Target, DUF7053 domain-containing protein from leotiomyceta (possibly one domain of it): MATTSISTPLPANVSEQQVITALHNHDLMIKTLCPALVSYELDSGDSSTQATYNVTDKKPIGQTTYKLTLTNVEGGVDSLVDAKPPVGSLKIAGKWRVAGGNLQEDVEIDGNMVTKKMAKGNVEKTHPEQQSKLLEEAAKA
Starting binder, an antibody's heavy and light variable domains, each chain numbered sequentially: VH: EVQLVQSGPELKKPGASVKVSCKASGYTSTNYVMNWVRQAPGQGLEWMGWIFTYFDKITYADDFKGRFVFSLDTSVSTAYLQISSLKAEDTAVYYCERFDGYSNWGQGTLVTVSS VL: DIQVTQSPSSLSASVGDRVTITCITSTDISKYLNWYQQKPGKVPKLLISGANTLQPGVPSRFSGSGSGTDFTLTISSLQPEDVATYYCLQDYDLPLTFGQGTKVEIK

The predicted pose of the binder on its target:
């Protein structure tokens, strides 16, 4: 199990409730978490509470489709990516919470060592910008 | 069914370069790894590295950093191995292997380096 | 680098014999070990992935077992067409590493 955390202070013009509303908006979350998004479709569940989506992303070499489950909770959202890499296995669980003037993302990554290392590096590299984009969208509410 | 066809055998002198091609035909999975594997005459298999398309990552084993370059041209479904500054010890069969849950091997390319 | 030690380096057995080949890794690799067969003059072929998952089209006399550091490929009843060199490969961590191979011959 590999872990990492990303925290971004809320801008002065954004309330905690605006951020929680954004986190509960699954369309916004998918578009934020998947910047190379081609398409997504609801697989099961209810987008107002807990839903699983089939998400298709553009990669530099082709496309990939995986399952993303978003579960709304008090103060945030839980995410689960169940990816199907060609070698190994990969599951990425995120807990997104708004507290103490910060957007906090706690990430747990399960897979073989290759996929855990590559996924952890990718999360740490890309998610700070994703959090900033989410906060920017939350301010528009 | 995926098939990998590699370029033909090469006879080179020390110091030259070679570019081995590995053309995929059949199906359009874009979520795979392309391995390169070396087998010197009478020897076992040696992992040289891979292109891991899911992470957009090229990795080389330590002995293959520097003179060995992998590339992929998706417009023609072809992977390449380029070896520069060839040495006699580079004499081997070079295989490409595509893995996407199923394993498909090219037929191998013999590269002979002889003065 | 994860060392993969394969034994024996060669063996000779009669048709119908049970054959076992072992791979021992220098660190715990869970189940991330694959077995390949290379017949004389042919390209390698994947037999087993993930320690124990038989690939399509591979005869049921082949099986794999083990996890952690100790892994075994078994041929329950050796056939003439099984004459080959067998390799294990770990894909738990980079760099991927092959065992040195086991040459299997018929007496």
């Amino acid at each position: 199990m590999a872990t990492t955390s990303i925290s971004t202070p809320l801008p002065a013009n954004v309330s905690e409730q605006q951020v929680i509303t954004a986190l509960h908006n699954h369309d916004l979350m998918i578009k934020t978490l998947c910047p190379a998004l081609v398409s997504y479709e609801l697989d099961s569940g209810d987008s107002s509470t807990q839903a699983t989506y089939n998400v298709t992303d553009k990669k530099p070499i082709g496309q990939t489709t995986y399952k993303l489950t978003l579960t709304n909770v008090e103060g945030g959202v839980d995410s689960l990516v169940d990816a199907k890499p060609p070698v190994g296995s990969l599951k990425i669980a995120g807990k997104w919470r708004v507290a103490g003037g910060n957007l906090q993302e706690d990430v747990e990554i399960d897979g073989n060592m290759v996929t855990k290392k590559m996924a952890k590096g990718n999360v740490e590299k890309t998610h700070p910008e994703q959090q900033s984009k989410l906060l920017e969208e939350a301010a528009k509410a | 069914e995926v098939q990998l066809v590699q370029s033909g055998p090469e006879l080179k002198k020390p110091g030259a370069s070679v570019k081995v091609s590995c053309k995929a035909s059949g199906y359009t999975s874009t979520n795979y790894v392309m391995n390169w594997v070396r087998q010197a005459p009478g020897q076992g298999l040696e992992w040289m590295g891979w292109i891991f398309t899911y992470f957009d990552k090229i990795t080389y084993a330590d002995d293959f950093k520097g003179r060995f370059v992998f590339s992929l041209d998706t417009s023609v479904s072809t992977a390449y191995l380029q070896i520069s500054s060839l040495k006699a010890e580079d004499t081997a069969v070079y295989y490409c292997e595509r893995f996407d849950g199923y394993s498909n091997w090219g037929q191998g390319t013999l590269v002979t380096v002889s003065s | 680098d994860i060392q993969v030690t394969q034994s024996p380096s060669s063996l000779s057995a009669s048709v119908g014999d049970r054959v076992t080949i072992t791979c021992i890794t220098s660190t715990d690799i869970s189940k991330y070990l694959n077995w390949y067969q290379q017949k004389p003059g042919k390209v390698p072929k994947l037999l087993i992935s993930g320690a124990n998952t038989l690939q399509p089209g591979v005869p049921s006399r082949f099986s794999g077992s083990g996890s952690g550091t100790d892994f075994t490929l078994t041929i329950s009843s050796l056939q003439p067409e099984d004459v080959a060199t067998y390799y294990c490969l770990q894909d738990y961590d980079l760099p991927l590493t092959f065992g040195q191979g086991t040459k299997v011959e018929i007496k």

Every structure and every binding effect described here is computed; none of it has been measured in a laboratory.

The first mutant carries one substitution, heavy-chain phenylalanine 52 to tyrosine, in the second CDR loop. What it does to predicted binding, relative to the running best, is essentially nothing. Phe52 lies against target Pro86, Val87 and Met118. Tyr52 keeps Pro86 and Met118 but gives up Val87, while heavy-chain Trp50 picks up Met118 and heavy-chain Tyr54 lets go of target Thr64. The likely reason for the tie is that tyrosine keeps the aromatic ring, so the added hydroxyl changes little. The running best stays as it was, with Phe52.

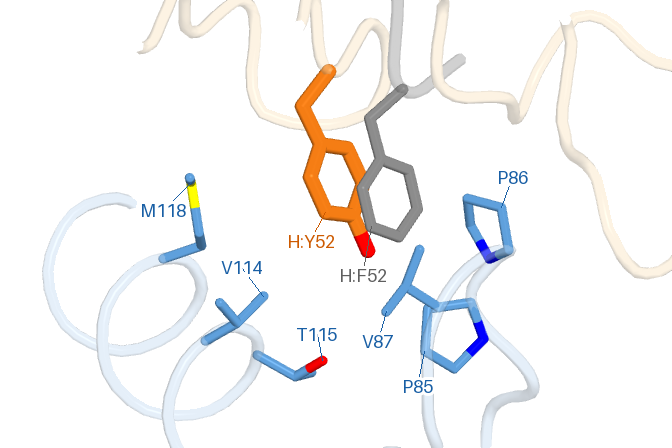
Close-up of heavy-chain phenylalanine 52 to tyrosine, with the old side chain in gray, the new one in orange and target residues Pro85, Pro86, Val87, Val114, Thr115 and Met118 in blue. Dashes in these pictures mark polar contacts in a single prediction; the text counts only contacts that most of the models share.

Next comes heavy-chain threonine 30 to valine, in the first CDR loop. The mutant's predicted engagement with the target likely remains steady. Thr30 touches target Gly62, and its side chain hydrogen-bonds to the backbone of Gln63. Val30 cannot make that bond; it rests on Ile61 and Gly62 instead, and heavy-chain Tyr54 again loses Thr64. Valine is about the size of threonine but nonpolar, so its new contact with Ile61 may offset the lost hydrogen bond. Thr30 stays in the running best.

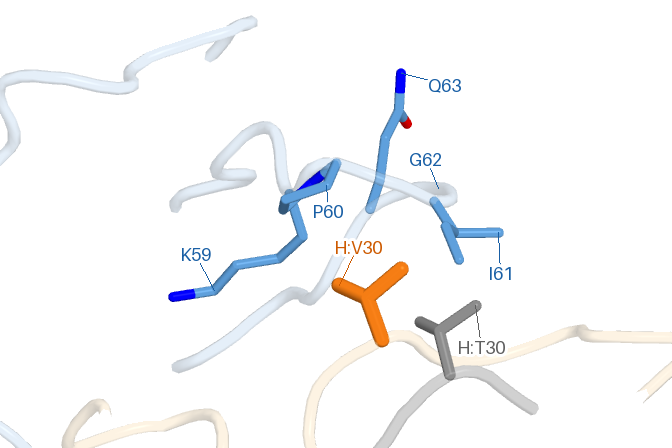
Close-up of heavy-chain threonine 30 to valine, with target residues Lys59, Pro60, Ile61, Gly62 and Gln63.

The next mutant has heavy-chain phenylalanine 99 to arginine, in the third CDR loop. Given this substitution, the binder is expected to surpass the running best in binding the target. Phe99 sits on target Pro86 and Val87. Arg99 holds only Val87, and heavy-chain Tyr54 loses its contacts with Pro85 and Pro86. On paper this is a thinner interface, so the contacts do not explain the predicted gain. Arg99 is carried forward all the same.

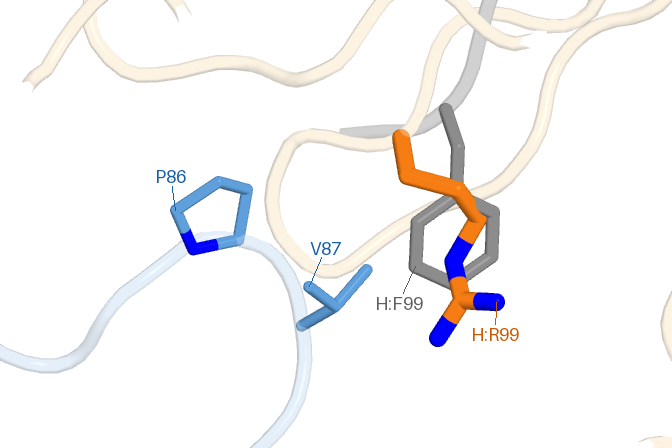
Close-up of heavy-chain phenylalanine 99 to arginine, with target residues Pro86 and Val87.

Two substitutions now go in together: heavy-chain tryptophan 50 to arginine, in the second CDR loop, and light-chain aspartate 93 to proline, in the third. Relative to the running best, the pair makes the predicted interaction with the target far weaker. Trp50 covers target Val87 and Val114. Light-chain Asp93 touches Met113 and forms a salt bridge with target Lys117. The model cannot settle on a placement for either new side chain, so the old contacts have no clear replacement. A plausible reason is that a charged arginine suits the two valines poorly and proline has no charge to offer Lys117, but the mutant cannot say which change costs more. Both are dropped.

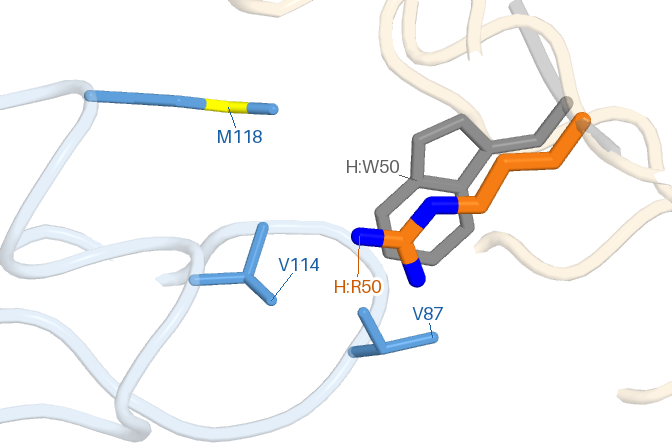
Close-up of heavy-chain tryptophan 50 to arginine, with target residues Val87, Val114 and Met118.

Another pair follows: heavy-chain phenylalanine 52 to leucine and light-chain aspartate 93 to methionine. Incorporating both is predicted to reduce affinity. In the running best Phe52 spans target Pro86, Val87, Thr115 and Met118; Leu52 reaches only Pro86. Met93 keeps Asp93's contact with Met113 but loses the salt bridge with Lys117. Nearby, the side chain of heavy-chain Thr30 gains a hydrogen bond to the backbone of Thr64 but leaves Ile61 and Gly62, and heavy-chain Tyr54 trades Lys59 for Ala83 and Leu90. The lost aromatic surface and the lost charge pair could each contribute, and the two are not separated here. The running best keeps Phe52 and Asp93.

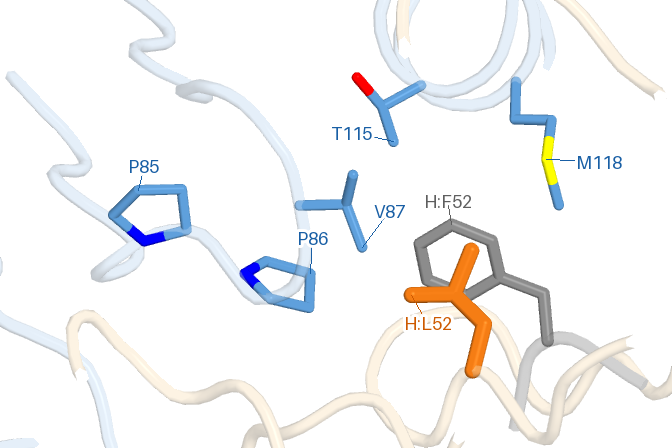
Close-up of heavy-chain phenylalanine 52 to leucine, with target residues Pro85, Pro86, Val87, Thr115 and Met118.

Heavy-chain phenylalanine 52 to tyrosine is now tried again, this time in a binder that has Arg99. For this mutant, the predicted association with the target is favored over the running best. Tyr52 stays on Pro86 and Met118 but leaves Val87 and Thr115. Heavy-chain Val33 also loses Val87, and heavy-chain Tyr54 loses Thr64. No new contact appears, so the interface does not show where the gain comes from. The same substitution made no predicted difference beside Phe99, which suggests that its value depends on its surroundings. Tyr52 joins the running best.

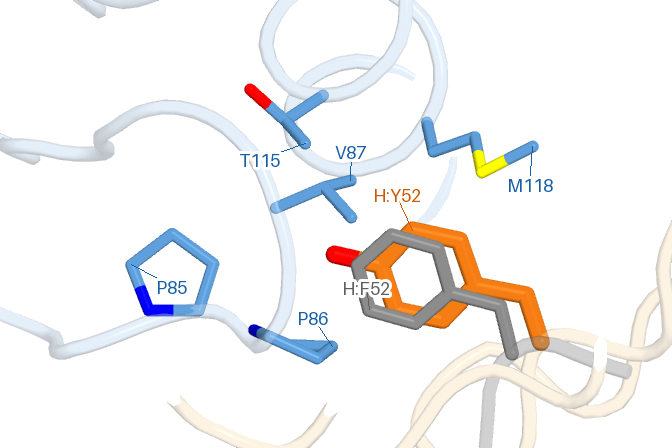
Close-up of heavy-chain phenylalanine 52 to tyrosine in the binder with Arg99, with target residues Pro85, Pro86, Val87, Thr115 and Met118.

The next substitution is heavy-chain valine 33 to alanine, in the first CDR loop. What this mutant does to predicted binding, relative to the running best, is improve it. Val33 touches target Pro86, and so does the smaller Ala33, but the modelled binder shifts on the target. After the shift, the side chain of heavy-chain Asn35 hydrogen-bonds to the backbone of Pro86, heavy-chain Trp50 reaches Pro86, and heavy-chain Thr30 hydrogen-bonds to Thr65. In exchange, Thr30 leaves Ile61, heavy-chain Tyr54 leaves Lys59 and light-chain Tyr32 leaves Gly88. The smaller side chain may simply give the neighbors room to approach Pro86. Ala33 is carried forward.

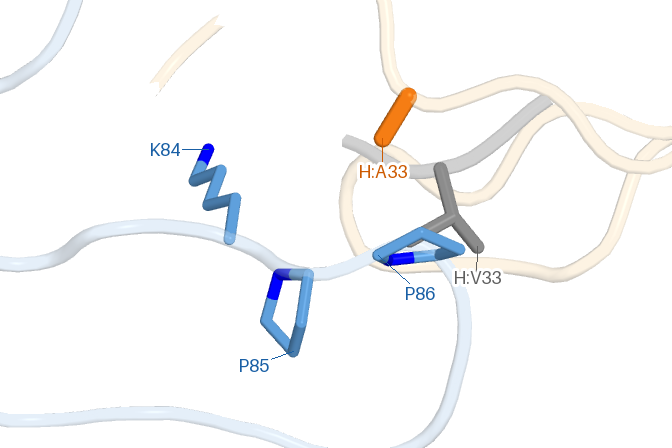
Close-up of heavy-chain valine 33 to alanine, the old binder laid onto the new pose, with target residues Lys84, Pro85 and Pro86.

Two substitutions come next: heavy-chain threonine 53 to lysine, in the second CDR loop, and light-chain tyrosine 92 to phenylalanine, in the third. With both in place, the mutant's predicted engagement with the target likely fades, and by a wide margin. Thr53 touches target Ile61, Gly62 and Thr64 and hydrogen-bonds to Thr64; Lys53 keeps only Ile61. Light-chain Phe92 fares well by contacts, touching Asn112 and Met113 and pairing backbone to backbone with Met113 and Val114. Elsewhere the hydrogen bonds from Thr30 to Thr65 and from Asn35 to the Pro86 backbone disappear, as does Trp50's contact with Pro86. Thr30 regains Gly62 and the Gln63 backbone, and heavy-chain Asn31 gains Thr64. Lysine's length and charge may suit this small polar spot poorly, though the pair is only tested together. The running best keeps Thr53 and Tyr92.

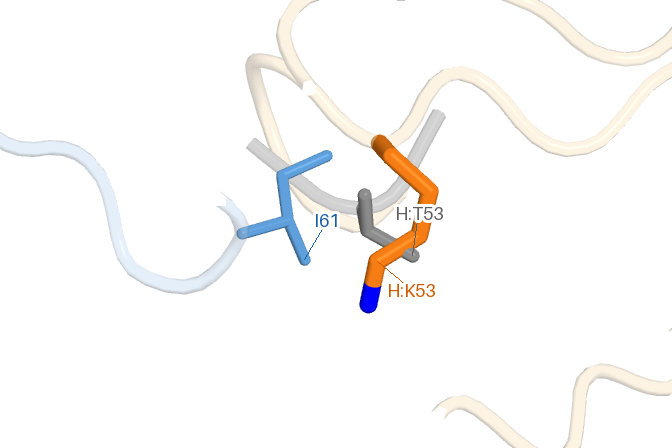
Close-up of heavy-chain threonine 53 to lysine, the old binder laid onto the new pose, with target residue Ile61.

Light-chain leucine 96 to phenylalanine, in the third CDR loop, is tried alone. Given this substitution, the mutant is expected to equal the running best in binding the target. Leu96 sits on target Val87; Phe96 covers both Val87 and Val114. On the far side, heavy-chain Thr53 loses Gly62, and heavy-chain Thr74 loses its side-chain hydrogen bond to the backbone of Gln63. The extra nonpolar surface may be offset by those losses. Leu96 stays.

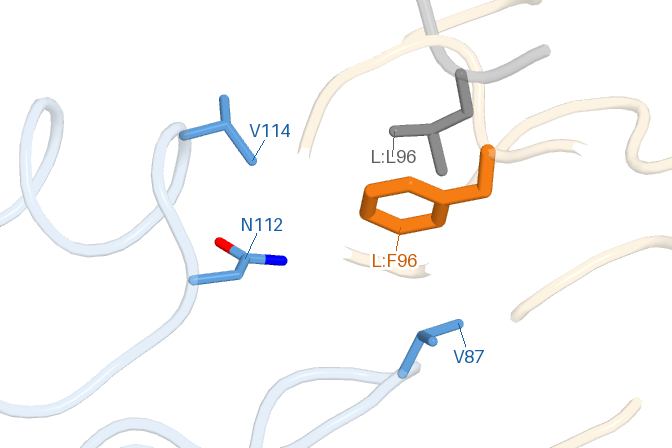
Close-up of light-chain leucine 96 to phenylalanine, with target residues Val87, Asn112 and Val114.

Now heavy-chain asparagine 31 to histidine, in the first CDR loop, is combined with light-chain leucine 94 to isoleucine, in the third. Relative to the running best, the pair makes the predicted interaction with the target stronger. Asn31 only grazes target Thr64, Thr65 and Lys84, whereas His31 rests firmly on Thr65 and Lys84. Ile94 keeps Leu94's contact with Val114. Heavy-chain Ser29 also gains Thr65, and heavy-chain Trp50 gains Thr115. Histidine's larger side chain plausibly offers more surface here, but the share owed to each substitution is unknown. Both are carried forward.

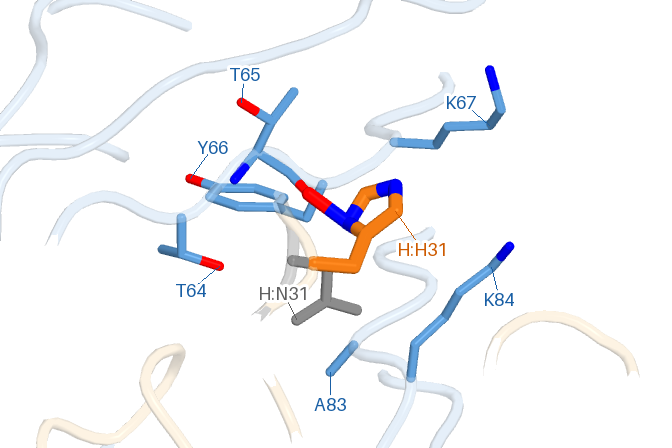
Close-up of heavy-chain asparagine 31 to histidine, with target residues Thr64, Thr65, Tyr66, Lys67, Ala83 and Lys84.

The next mutant returns heavy-chain tyrosine 52 to phenylalanine and changes light-chain tyrosine 92 to tryptophan. Incorporating the two is predicted to boost affinity. The side chain of Tyr52 hydrogen-bonds to the backbone of target Ala83 and touches Lys84, Pro85, Pro86, Thr115 and Met118. Phe52 gives up the hydrogen bond and Lys84, gains Leu90 and keeps the rest. Trp92 holds Met113, as Tyr92 does, adds Asn112, and retains the backbone pairing with Met113. Broader aromatic and nonpolar contact is a reasonable explanation, though neither substitution can claim the gain alone. Phe52 and Trp92 enter the running best.

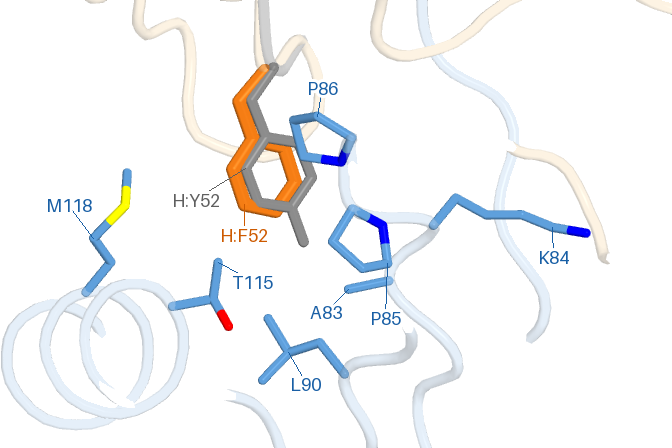
Close-up of heavy-chain tyrosine 52 to phenylalanine, with target residues Ala83, Lys84, Pro85, Pro86, Leu90, Thr115 and Met118.

Heavy-chain threonine 53 to tryptophan stands alone in the next mutant. For this binder, the predicted association with the target is strongly disfavored relative to the running best. Thr53 touches target Ile61, Gly62 and Thr64. Trp53 still meets Ile61 and Thr64 but loses Gly62, and heavy-chain Thr74 loses Gln63. These losses are modest beside the size of the predicted drop; tryptophan's bulk may be a poor fit where threonine sits. Thr53 stays.

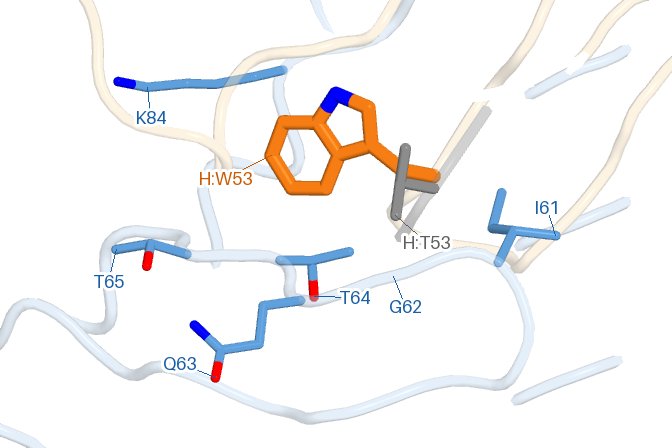
Close-up of heavy-chain threonine 53 to tryptophan, with target residues Ile61, Gly62, Gln63, Thr64, Thr65 and Lys84.

Two acidic residues change together: heavy-chain aspartate 56 to glutamate, in the second CDR loop, and heavy-chain aspartate 100 to asparagine, in the third. What this mutant does to predicted binding, relative to the running best, is reduce it. Asp56 touches target Lys59, Pro60 and Ile61, and its side chain hydrogen-bonds to the backbone of Ile61. Glu56 keeps Lys59 and Ile61 but loses Pro60 and the hydrogen bond. Asp100 forms a salt bridge with target Lys84; neutral Asn100 cannot, and has only a faint contact left. The lost charge pair is a likely contributor, but the two effects are not separated. Both aspartates stay.

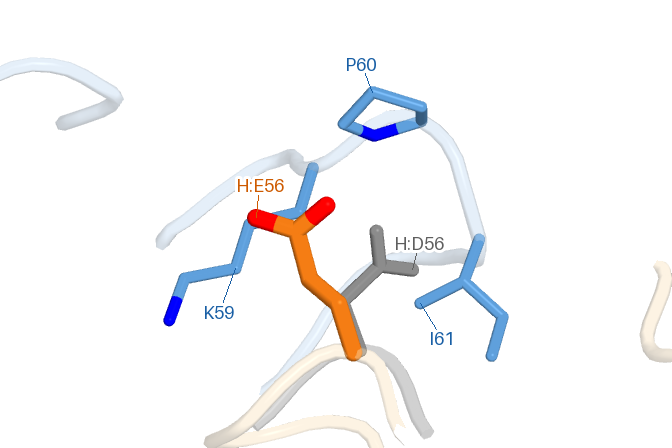
Close-up of heavy-chain aspartate 56 to glutamate, with target residues Lys59, Pro60 and Ile61.

Heavy-chain phenylalanine 52 to methionine and heavy-chain lysine 57 to serine, both in the second CDR loop, make up the next mutant. Its predicted engagement with the target likely fades. Phe52 spans Pro85, Pro86, Leu90, Thr115 and Met118; Met52 keeps only the two prolines. Lys57 lies along target Met118, while the shorter Ser57 makes only slight contact with Ile61 and Met118. Both substitutions weaken the hold on Met118, which may be why the pair falls behind, with the blame undivided. Neither is kept.

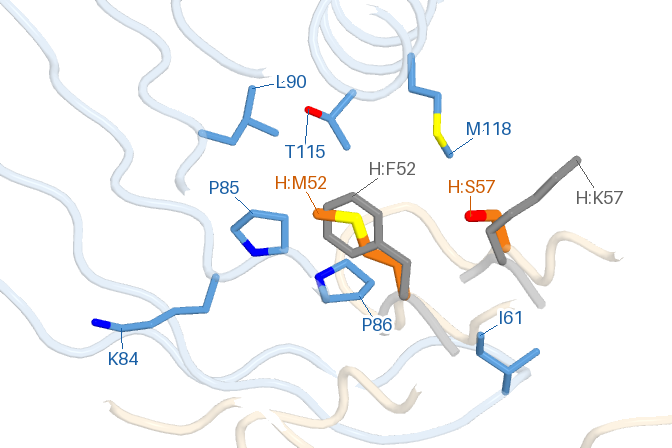
Close-up of heavy-chain phenylalanine 52 to methionine and lysine 57 to serine, with target residues Ile61, Lys84, Pro85, Pro86, Leu90, Thr115 and Met118.

The overall best is therefore the mutant that brought in Phe52 and light-chain Trp92. It differs from the starting binder at heavy-chain His31, Ala33 and Arg99 and light-chain Trp92 and Ile94, and it is predicted to bind far better than the start.

Overall best binder, heavy and light variable domains: VH: EVQLVQSGPELKKPGASVKVSCKASGYTSTHYAMNWVRQAPGQGLEWMGWIFTYFDKITYADDFKGRFVFSLDTSVSTAYLQISSLKAEDTAVYYCERRDGYSNWGQGTLVTVSS VL: DIQVTQSPSSLSASVGDRVTITCITSTDISKYLNWYQQKPGKVPKLLISGANTLQPGVPSRFSGSGSGTDFTLTISSLQPEDVATYYCLQDWDIPLTFGQGTKVEIK

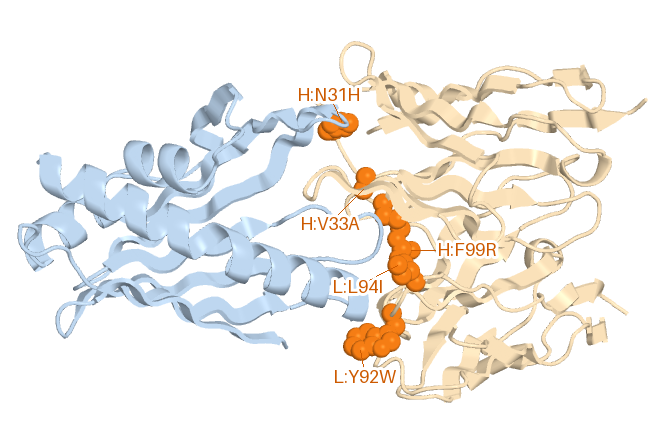
The whole complex, target in pale blue and binder in pale orange, with the side chains that differ from the start as orange spheres.

What the predictions favor for this target is a nonpolar, largely aromatic center with small or charged residues placed around it. At heavy-chain 52 they favor an aromatic ring over Pro86 and Met118: phenylalanine and tyrosine both serve, their order shifting with the surroundings, while leucine and methionine each fall behind in paired tests. Heavy-chain Trp50 covers Val114 and is best left alone; arginine there belongs to a pair that fails badly. Heavy-chain 33 favors a small alanine beside Pro86. Heavy-chain 53 favors threonine near Ile61, Gly62 and Thr64: tryptophan alone is strongly disfavored, and lysine does as badly in a pair.

Charge matters at the rim. Heavy-chain Asp100 faces Lys84 and Asp56 holds the Ile61 backbone, and changing both together costs predicted binding. Light-chain Asp93 is also worth keeping, since both pairs that replace it do worse. Heavy-chain Arg99 is favored for reasons the contacts do not reveal. Light-chain 92 appears to welcome a broad aromatic residue against Asn112 and Met113, and histidine at heavy-chain 31 with isoleucine at light-chain 94 helps as a pair. Heavy-chain 30 and light-chain 96 tolerate the single changes tried. The main things to avoid are bulk at heavy-chain 53, loss of the ring at 52 and loss of the acidic residues that face the target's lysines.